The target was a contact-dependent growth inhibition system immunity protein from Erwiniaceae.

Target sequence: MENYRSIKMFFLIFFGQDADHWGNSYPEIVDSAIEFQDGVDDVLISDIDRFLSEHLTNEKASQVLNEITMGSVGDTASFPPTLIDFLTWLSVYLKQKRDE

Starting antibody Fv: VH: QVQLQESGAGLVKPSETLSLTCGVAGGSMSKYTWSWIRQPPGKGLEWIGEIISINTTLYNPSLKSRVTISVDTSKSQFSLKLSSVTAADTAVYYCARDPNRFRDRGERFYWGQGTLVTVSS VL: DIQMTQSPSILSASVGDRVTITCRASQSVVYDLAWYQQKPGKAPTLVIYDASKLYSGVPSRFSGTESGTEFTLTISSLQPDDFATYYCQQEFRYPNTFGQGTKLEIK

All structures and binding changes described here were computed predictions, not measurements.

The first variant carried H:R105Y (H: and L: mark the antibody's heavy and light chains, each numbered sequentially; target residues have no prefix). In CDR-H3, H:R105 sat close to another positive charge, R5. With H:R105Y in place, predicted binding was about the same as for the starting design, which remained the current lead. The tyrosine made no lasting contact, so removing the like charge apparently offered little by itself.

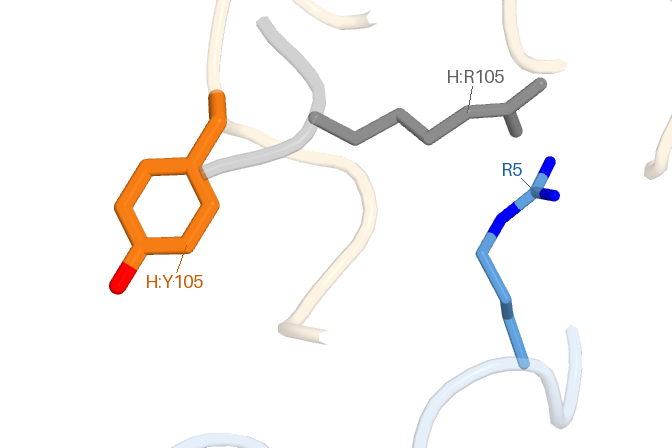
H:R105Y is shown near R5, with the old side chain in gray, the new one in orange and the target in blue. Here and below, any dashes link polar atoms that lie close in one sampled model; the text goes by what most predictions agree on, which may be fewer bonds.

H:R101F replaced a CDR-H3 arginine that lay against Q37 and hydrogen-bonded to its backbone. Judged against the current lead, it conferred improved binding in the model and was carried forward. The phenylalanine gave up the hydrogen bond but touched both F36 and Q37. Pairing its ring with a nonpolar, aromatic neighbor was probably worth more than the lost polar contact.

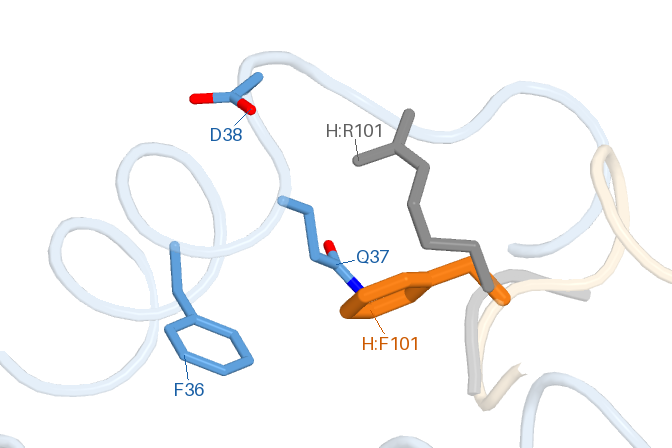
H:R101F is shown with F36, Q37 and D38.

In CDR-L1, L:V30S replaced a valine that rested on Y4. This variant was predicted to lose affinity and was dropped. The serine hydrogen-bonded to the E2 backbone and touched N3, which apparently did not make up for the nonpolar contact with the Y4 ring.

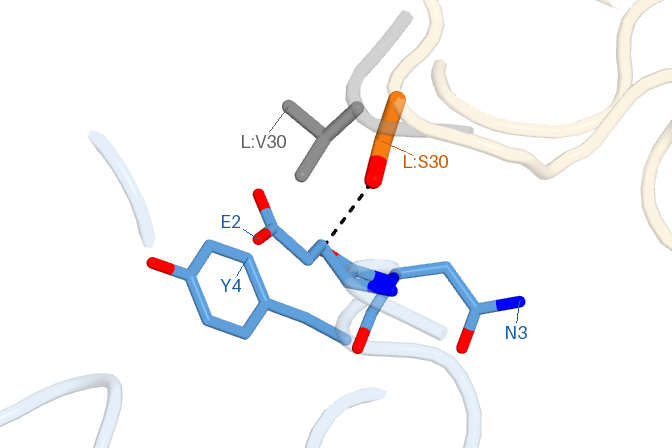
L:V30S is shown with E2, N3 and Y4.

The next variant combined H:I52R and L:R93G. In CDR-H2, H:I52 nestled against L12 and I13, while L:R93 in CDR-L3 formed a salt bridge with E67. For this pair, computed binding was far lower, and the current lead stood. No reliable bound arrangement emerged, so the new contacts were unknown. Putting a charge against a hydrophobic patch and deleting a salt bridge were both plausible causes, but their effects could not be separated.

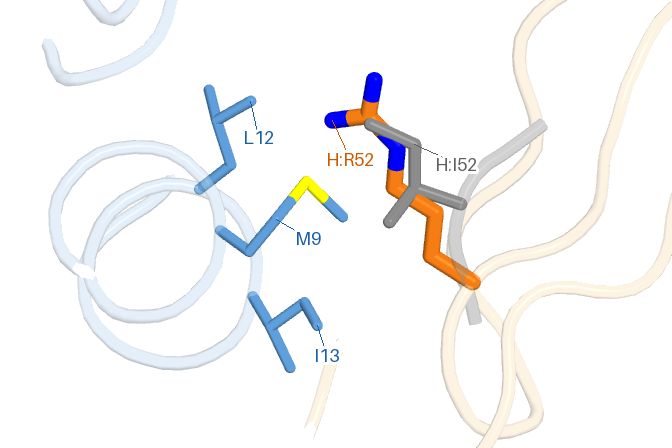
H:I52R is shown with M9, L12 and I13.

H:T56V changed a CDR-H2 threonine that only grazed L12 in the current lead. What it did, basically, was leave predicted binding as it was, and it was not kept. The valine settled against L12, but H:I52 lost its own contact with that residue, suggesting that one hydrophobic contact had been traded for another.

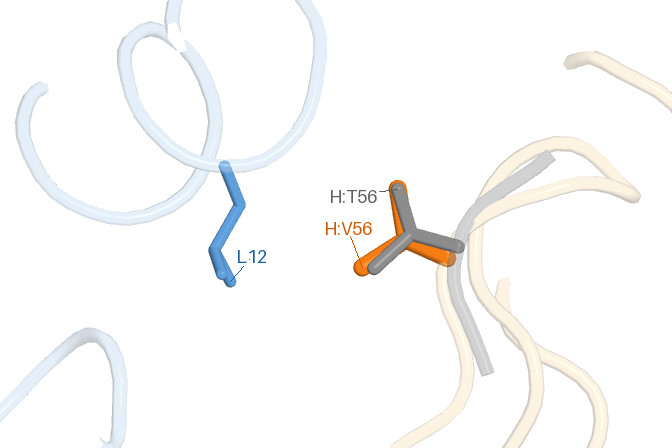
H:T56V is shown beside L12.

L:Y31M and L:S52M came together. The CDR-L1 tyrosine lay against M1 and E2, whereas the CDR-L2 serine had no persistent partner on the target. With both in place, modelled binding was about the same as for the current lead, and neither was retained. L:M31 touched M1, E2 and N3, and L:M52 stayed unengaged. The target's N-terminus seemed to accept a flexible side chain about as readily as a ring.

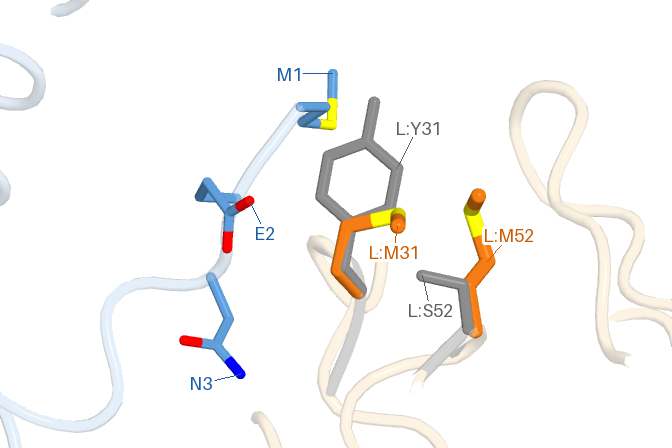
L:Y31M and L:S52M are shown with M1, E2 and N3.

Another variant paired H:K31F with L:F92V. In CDR-H1, H:K31 touched F36 and formed a salt bridge with D38, and in CDR-L3, L:F92 leaned on I68. Compared with the current lead, the pair conferred greatly diminished predicted binding and was discarded. The antibody could not be placed on the target with confidence. Losing the charge pair, shrinking the side chain at I68, or both may have been responsible.

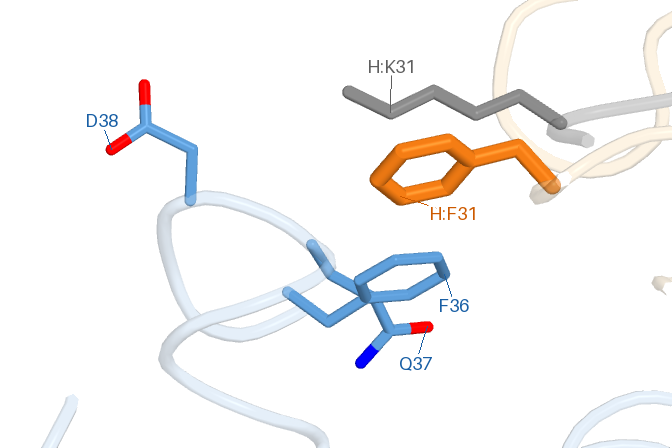
H:K31F is shown with F36, Q37 and D38.

H:N55R was then combined with H:F102T. The CDR-H2 asparagine only brushed D18 and W22, and the CDR-H3 phenylalanine contacted V43. This set of replacements outperformed the current lead in predicted binding, and both were carried forward. H:R55 lay along H21 and hydrogen-bonded to it, while the smaller H:T102 still reached V43. The longer reach of arginine offered a likely explanation, although neither replacement was tested alone.

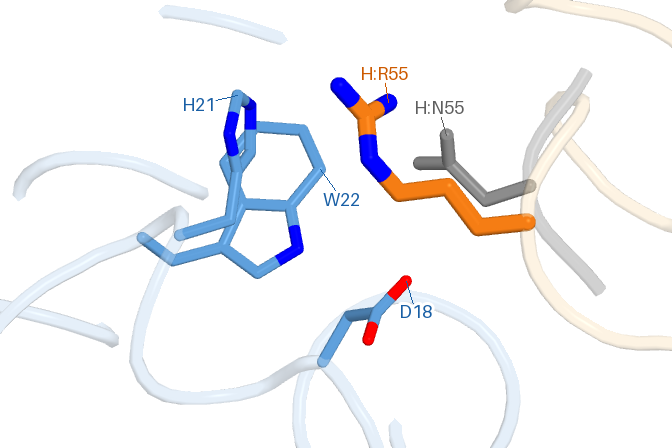
H:N55R is shown with D18, H21 and W22.

H:R55W exchanged that new arginine, the partner of H21, for tryptophan. The variant was expected to lose affinity, so arginine stayed. The tryptophan rested on D18 and W22 instead of H21, and a backbone hydrogen bond between H:P99 and R5 also disappeared. This suggested that a polar contact with H21 suited the site better than aromatic bulk nearby.

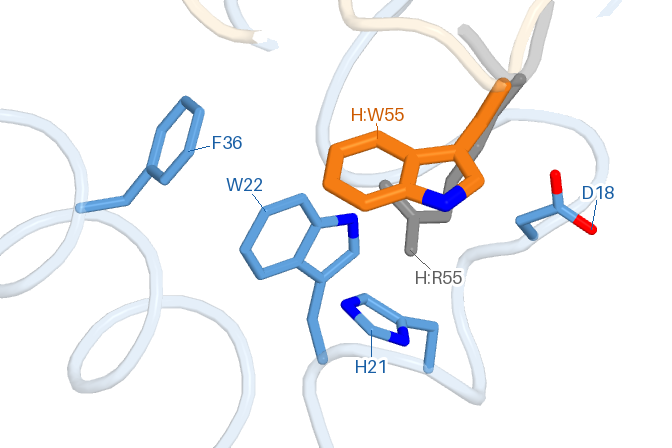
H:R55W is shown with D18, H21, W22 and F36.

H:R105G and L:V30R replaced the CDR-H3 arginine that now lay against R5 and the CDR-L1 valine on Y4. For this variant, predicted binding was lower, and it was set aside. L:R30 still touched Y4 and added a salt bridge with E54, while H:G105 made no stable contact. Elsewhere, L:Y94 gained L12, but H:F101 lost F36 and L:D32 no longer packed against N3. Glycine may have loosened CDR-H3, or arginine may have fitted less well than valine; either way, the new salt bridge was not enough.

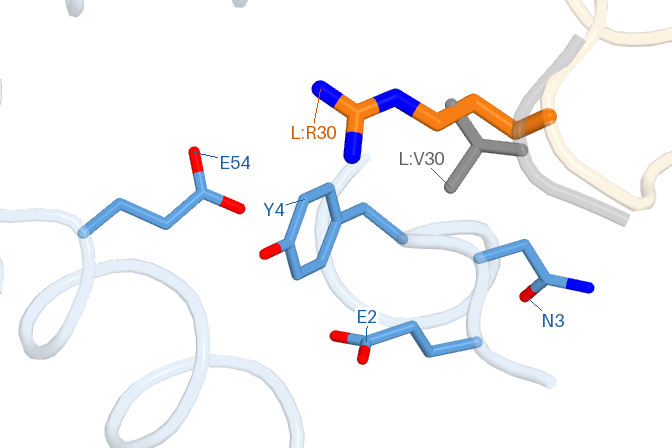
L:V30R is shown with E2, N3, Y4 and E54.

Within CDR-H3, H:T102S and H:R105Y altered the residues touching V43 and R5, respectively. Together they essentially left modelled binding unchanged, and the current lead stood. The serine kept V43 and hydrogen-bonded to D41, the tyrosine lay against R5, and L:Y94 reached L12. These gains may have been offset by the loss of the salt bridge between H:D98 and R5 and of L:D32's packing against N3.

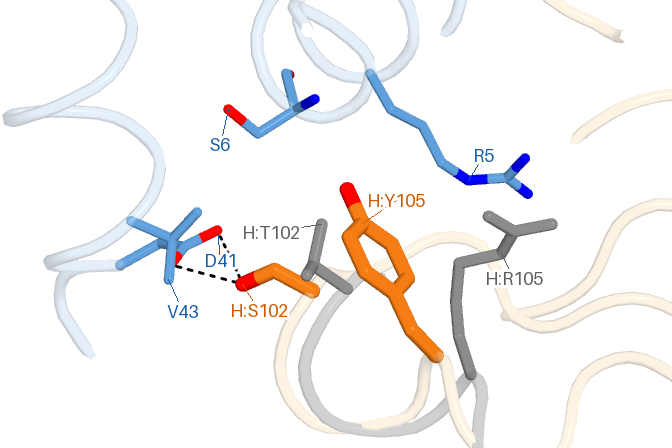
H:T102S and H:R105Y are shown with R5, S6, D41 and V43.

L:F92Y added a hydroxyl to the CDR-L3 ring that rested on I68. With L:F92Y in place, predicted binding was stronger, and this variant became the current lead. The tyrosine preserved the I68 contact while also touching E67 and hydrogen-bonding to it. The benefit probably came from adding a polar interaction without giving up the existing hydrophobic one.

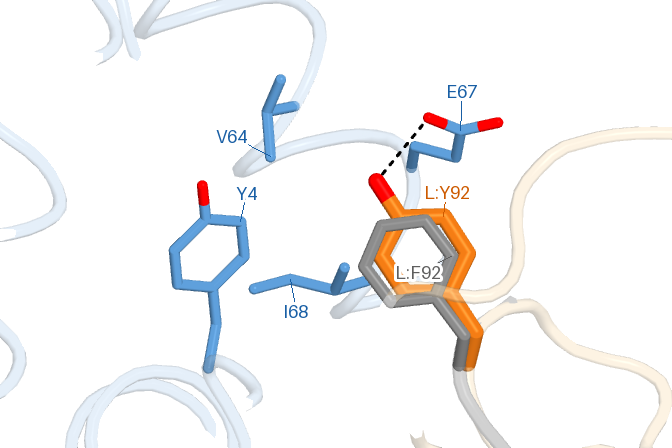
L:F92Y is shown with Y4, V64, E67 and I68.

Next door, L:E91L replaced a glutamate that made a salt bridge with R5 and a backbone hydrogen bond with K8. Judged against the current lead, it conferred no change in computed binding and was not adopted. Leucine kept the backbone bond and lost the salt bridge. That charge pair seemed dispensable, perhaps because H:D98 also paired with R5.

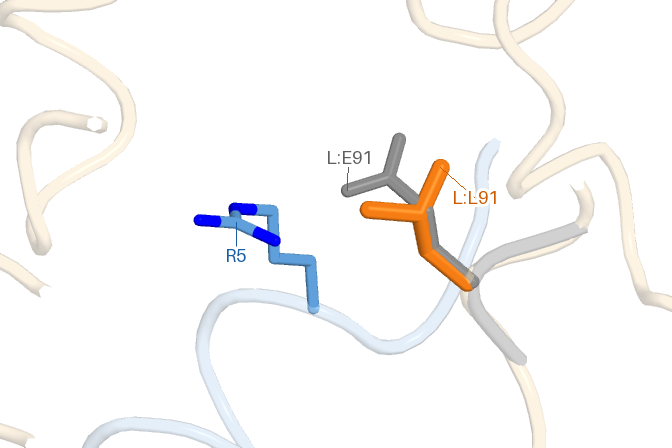
L:E91L is shown beside R5.

In CDR-H2, H:S53D and H:T56V changed a serine that touched I13 and a threonine that now hydrogen-bonded to the L12 backbone. The pair matched the current lead in predicted binding and was not kept. H:D53 contacted I13 and F36, and H:V56 exchanged the hydrogen bond for packing against L12. H:R103 gained packing against Q37, while H:S30 lost F36, so the changes appeared to balance out.

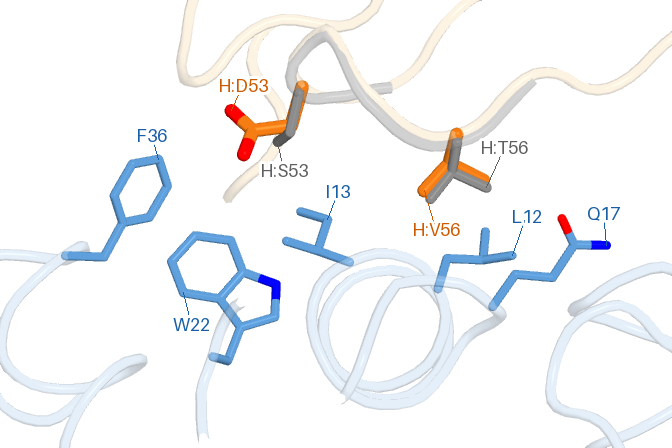
H:S53D and H:T56V are shown with L12, I13, Q17, W22 and F36.

H:S53D was also tried with H:W34L. The serine touched I13, while the CDR-H1 tryptophan had no regular contact with the target. The variant was predicted to keep the affinity of the current lead and did not displace it. H:L34 stayed out of the interface, and H:D53 again touched I13 and F36 as H:S30 lost F36. The contact with F36 seemed simply to pass between residues.

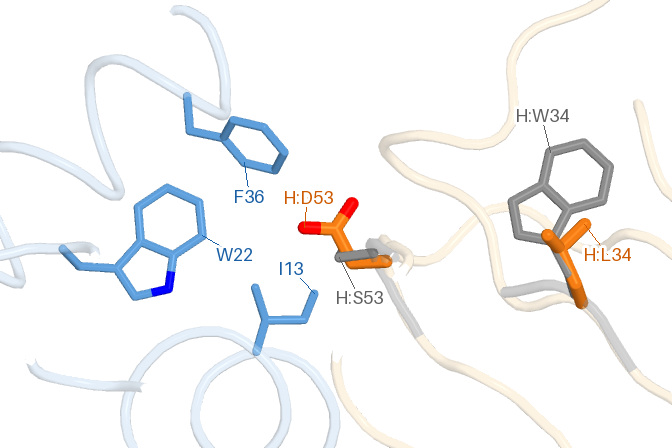
H:S53D and H:W34L are shown with I13, W22 and F36.

L:R93H replaced the CDR-L3 arginine that lay against E67 and formed a salt bridge with it. For L:R93H, modelled binding was lower, so arginine was retained. The histidine scarcely reached E67; in addition, H:I52 lost M9 and L12, and H:L58 lost L12. Shorter and mostly uncharged, histidine probably could not sustain a pairing that also helped seat the heavy chain.

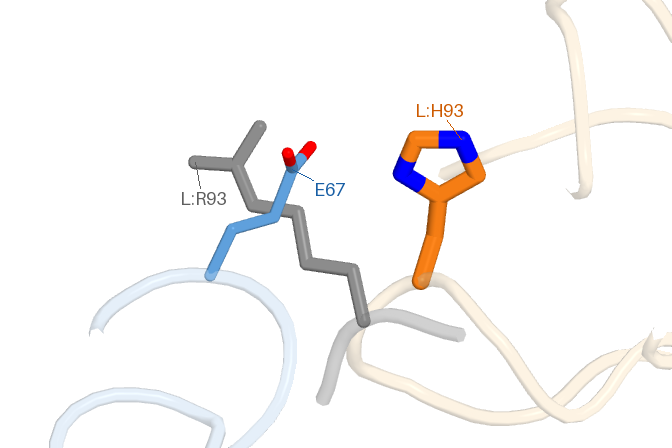
L:R93H is shown beside E67.

L:V30S was tested again on the updated lead, where the valine still rested on Y4. Its effect was to reduce predicted binding, and it was dropped. This time the serine only skimmed E2, N3 and Y4. H:R103 gained packing against Q37, but L:Y92 lost its hydrogen bond to E67. The same outcome in two backgrounds pointed to the value of nonpolar contact with Y4.

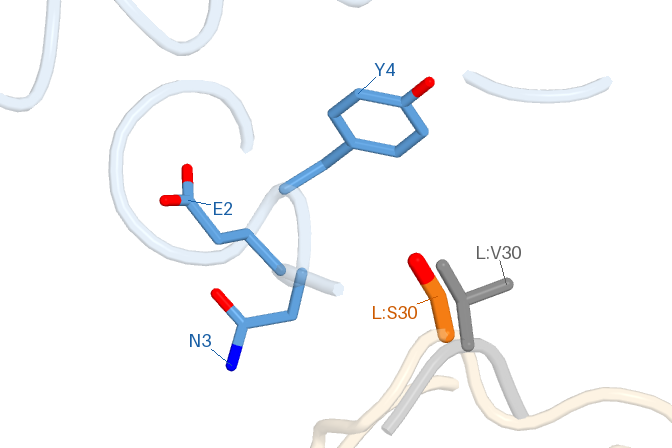
L:V30S is shown near E2, N3 and Y4.

H:N100P replaced a CDR-H3 asparagine that contacted M9 and I13. With proline in place, predicted binding was about the same, and the current lead stood. The proline kept only I13, and L:D32 lost its packing against N3, while H:R55 reached W22 and L:S52 reached M1. These scattered losses and gains may have cancelled.

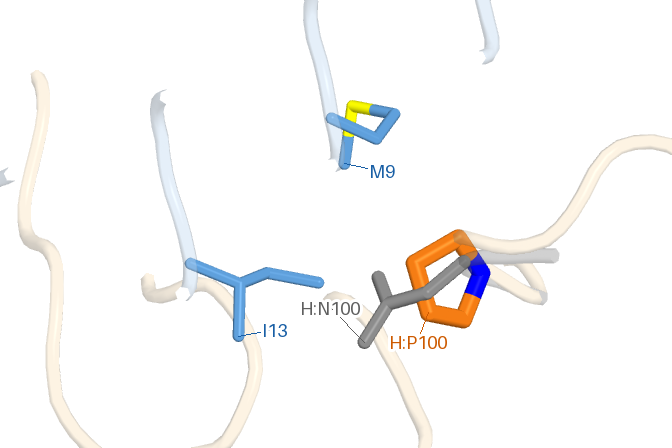
H:N100P is shown with M9 and I13.

The best design overall carried H:N55R, H:R101F, H:F102T and L:F92Y. It was predicted to bind far better than the starting design, and its interface was modelled with confidence.

Final antibody Fv: VH: QVQLQESGAGLVKPSETLSLTCGVAGGSMSKYTWSWIRQPPGKGLEWIGEIISIRTTLYNPSLKSRVTISVDTSKSQFSLKLSSVTAADTAVYYCARDPNFTRDRGERFYWGQGTLVTVSS VL: DIQMTQSPSILSASVGDRVTITCRASQSVVYDLAWYQQKPGKAPTLVIYDASKLYSGVPSRFSGTESGTEFTLTISSLQPDDFATYYCQQEYRYPNTFGQGTKLEIK

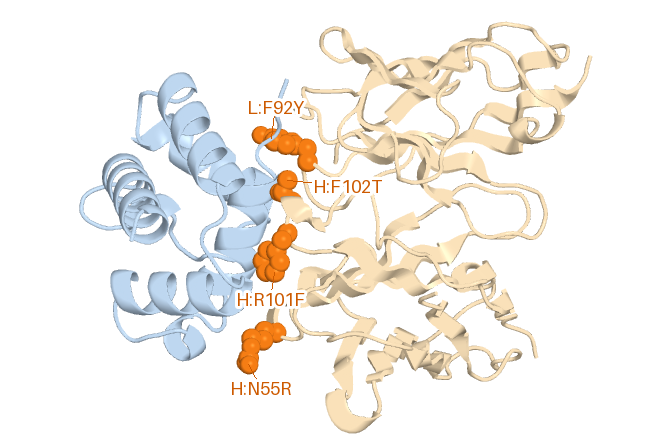
The whole final complex is shown with the target in pale blue, the antibody in pale orange and the side chains that differ from the start as orange spheres.

Taken together, the predictions favored hydrophobic contacts supported by well-placed polar ones. On the heavy chain, this meant an aromatic ring at H:101 against I13, F36 and Q37, and arginine at H:55 reaching H21, with a small side chain at H:102 sufficing for V43. Nonpolar H:I52 on M9, L12 and I13 and positive H:K31 beside D38 also looked worth preserving, although each was changed only as part of a pair. On the light chain, the predictions favored valine at L:30 against Y4, tyrosine at L:92 spanning E67 and I68, and arginine at L:93 paired with E67. Positions H:53, H:56, H:100, L:31 and L:91 tolerated the replacements tried without benefit.

The predictions disfavored serine at L:30, tryptophan at H:55, histidine at L:93 and the combination of H:R105G with L:V30R. They were least favorable to H:I52R with L:R93G and to H:K31F with L:F92V, each of which removed a salt bridge and altered a hydrophobic contact at the same time.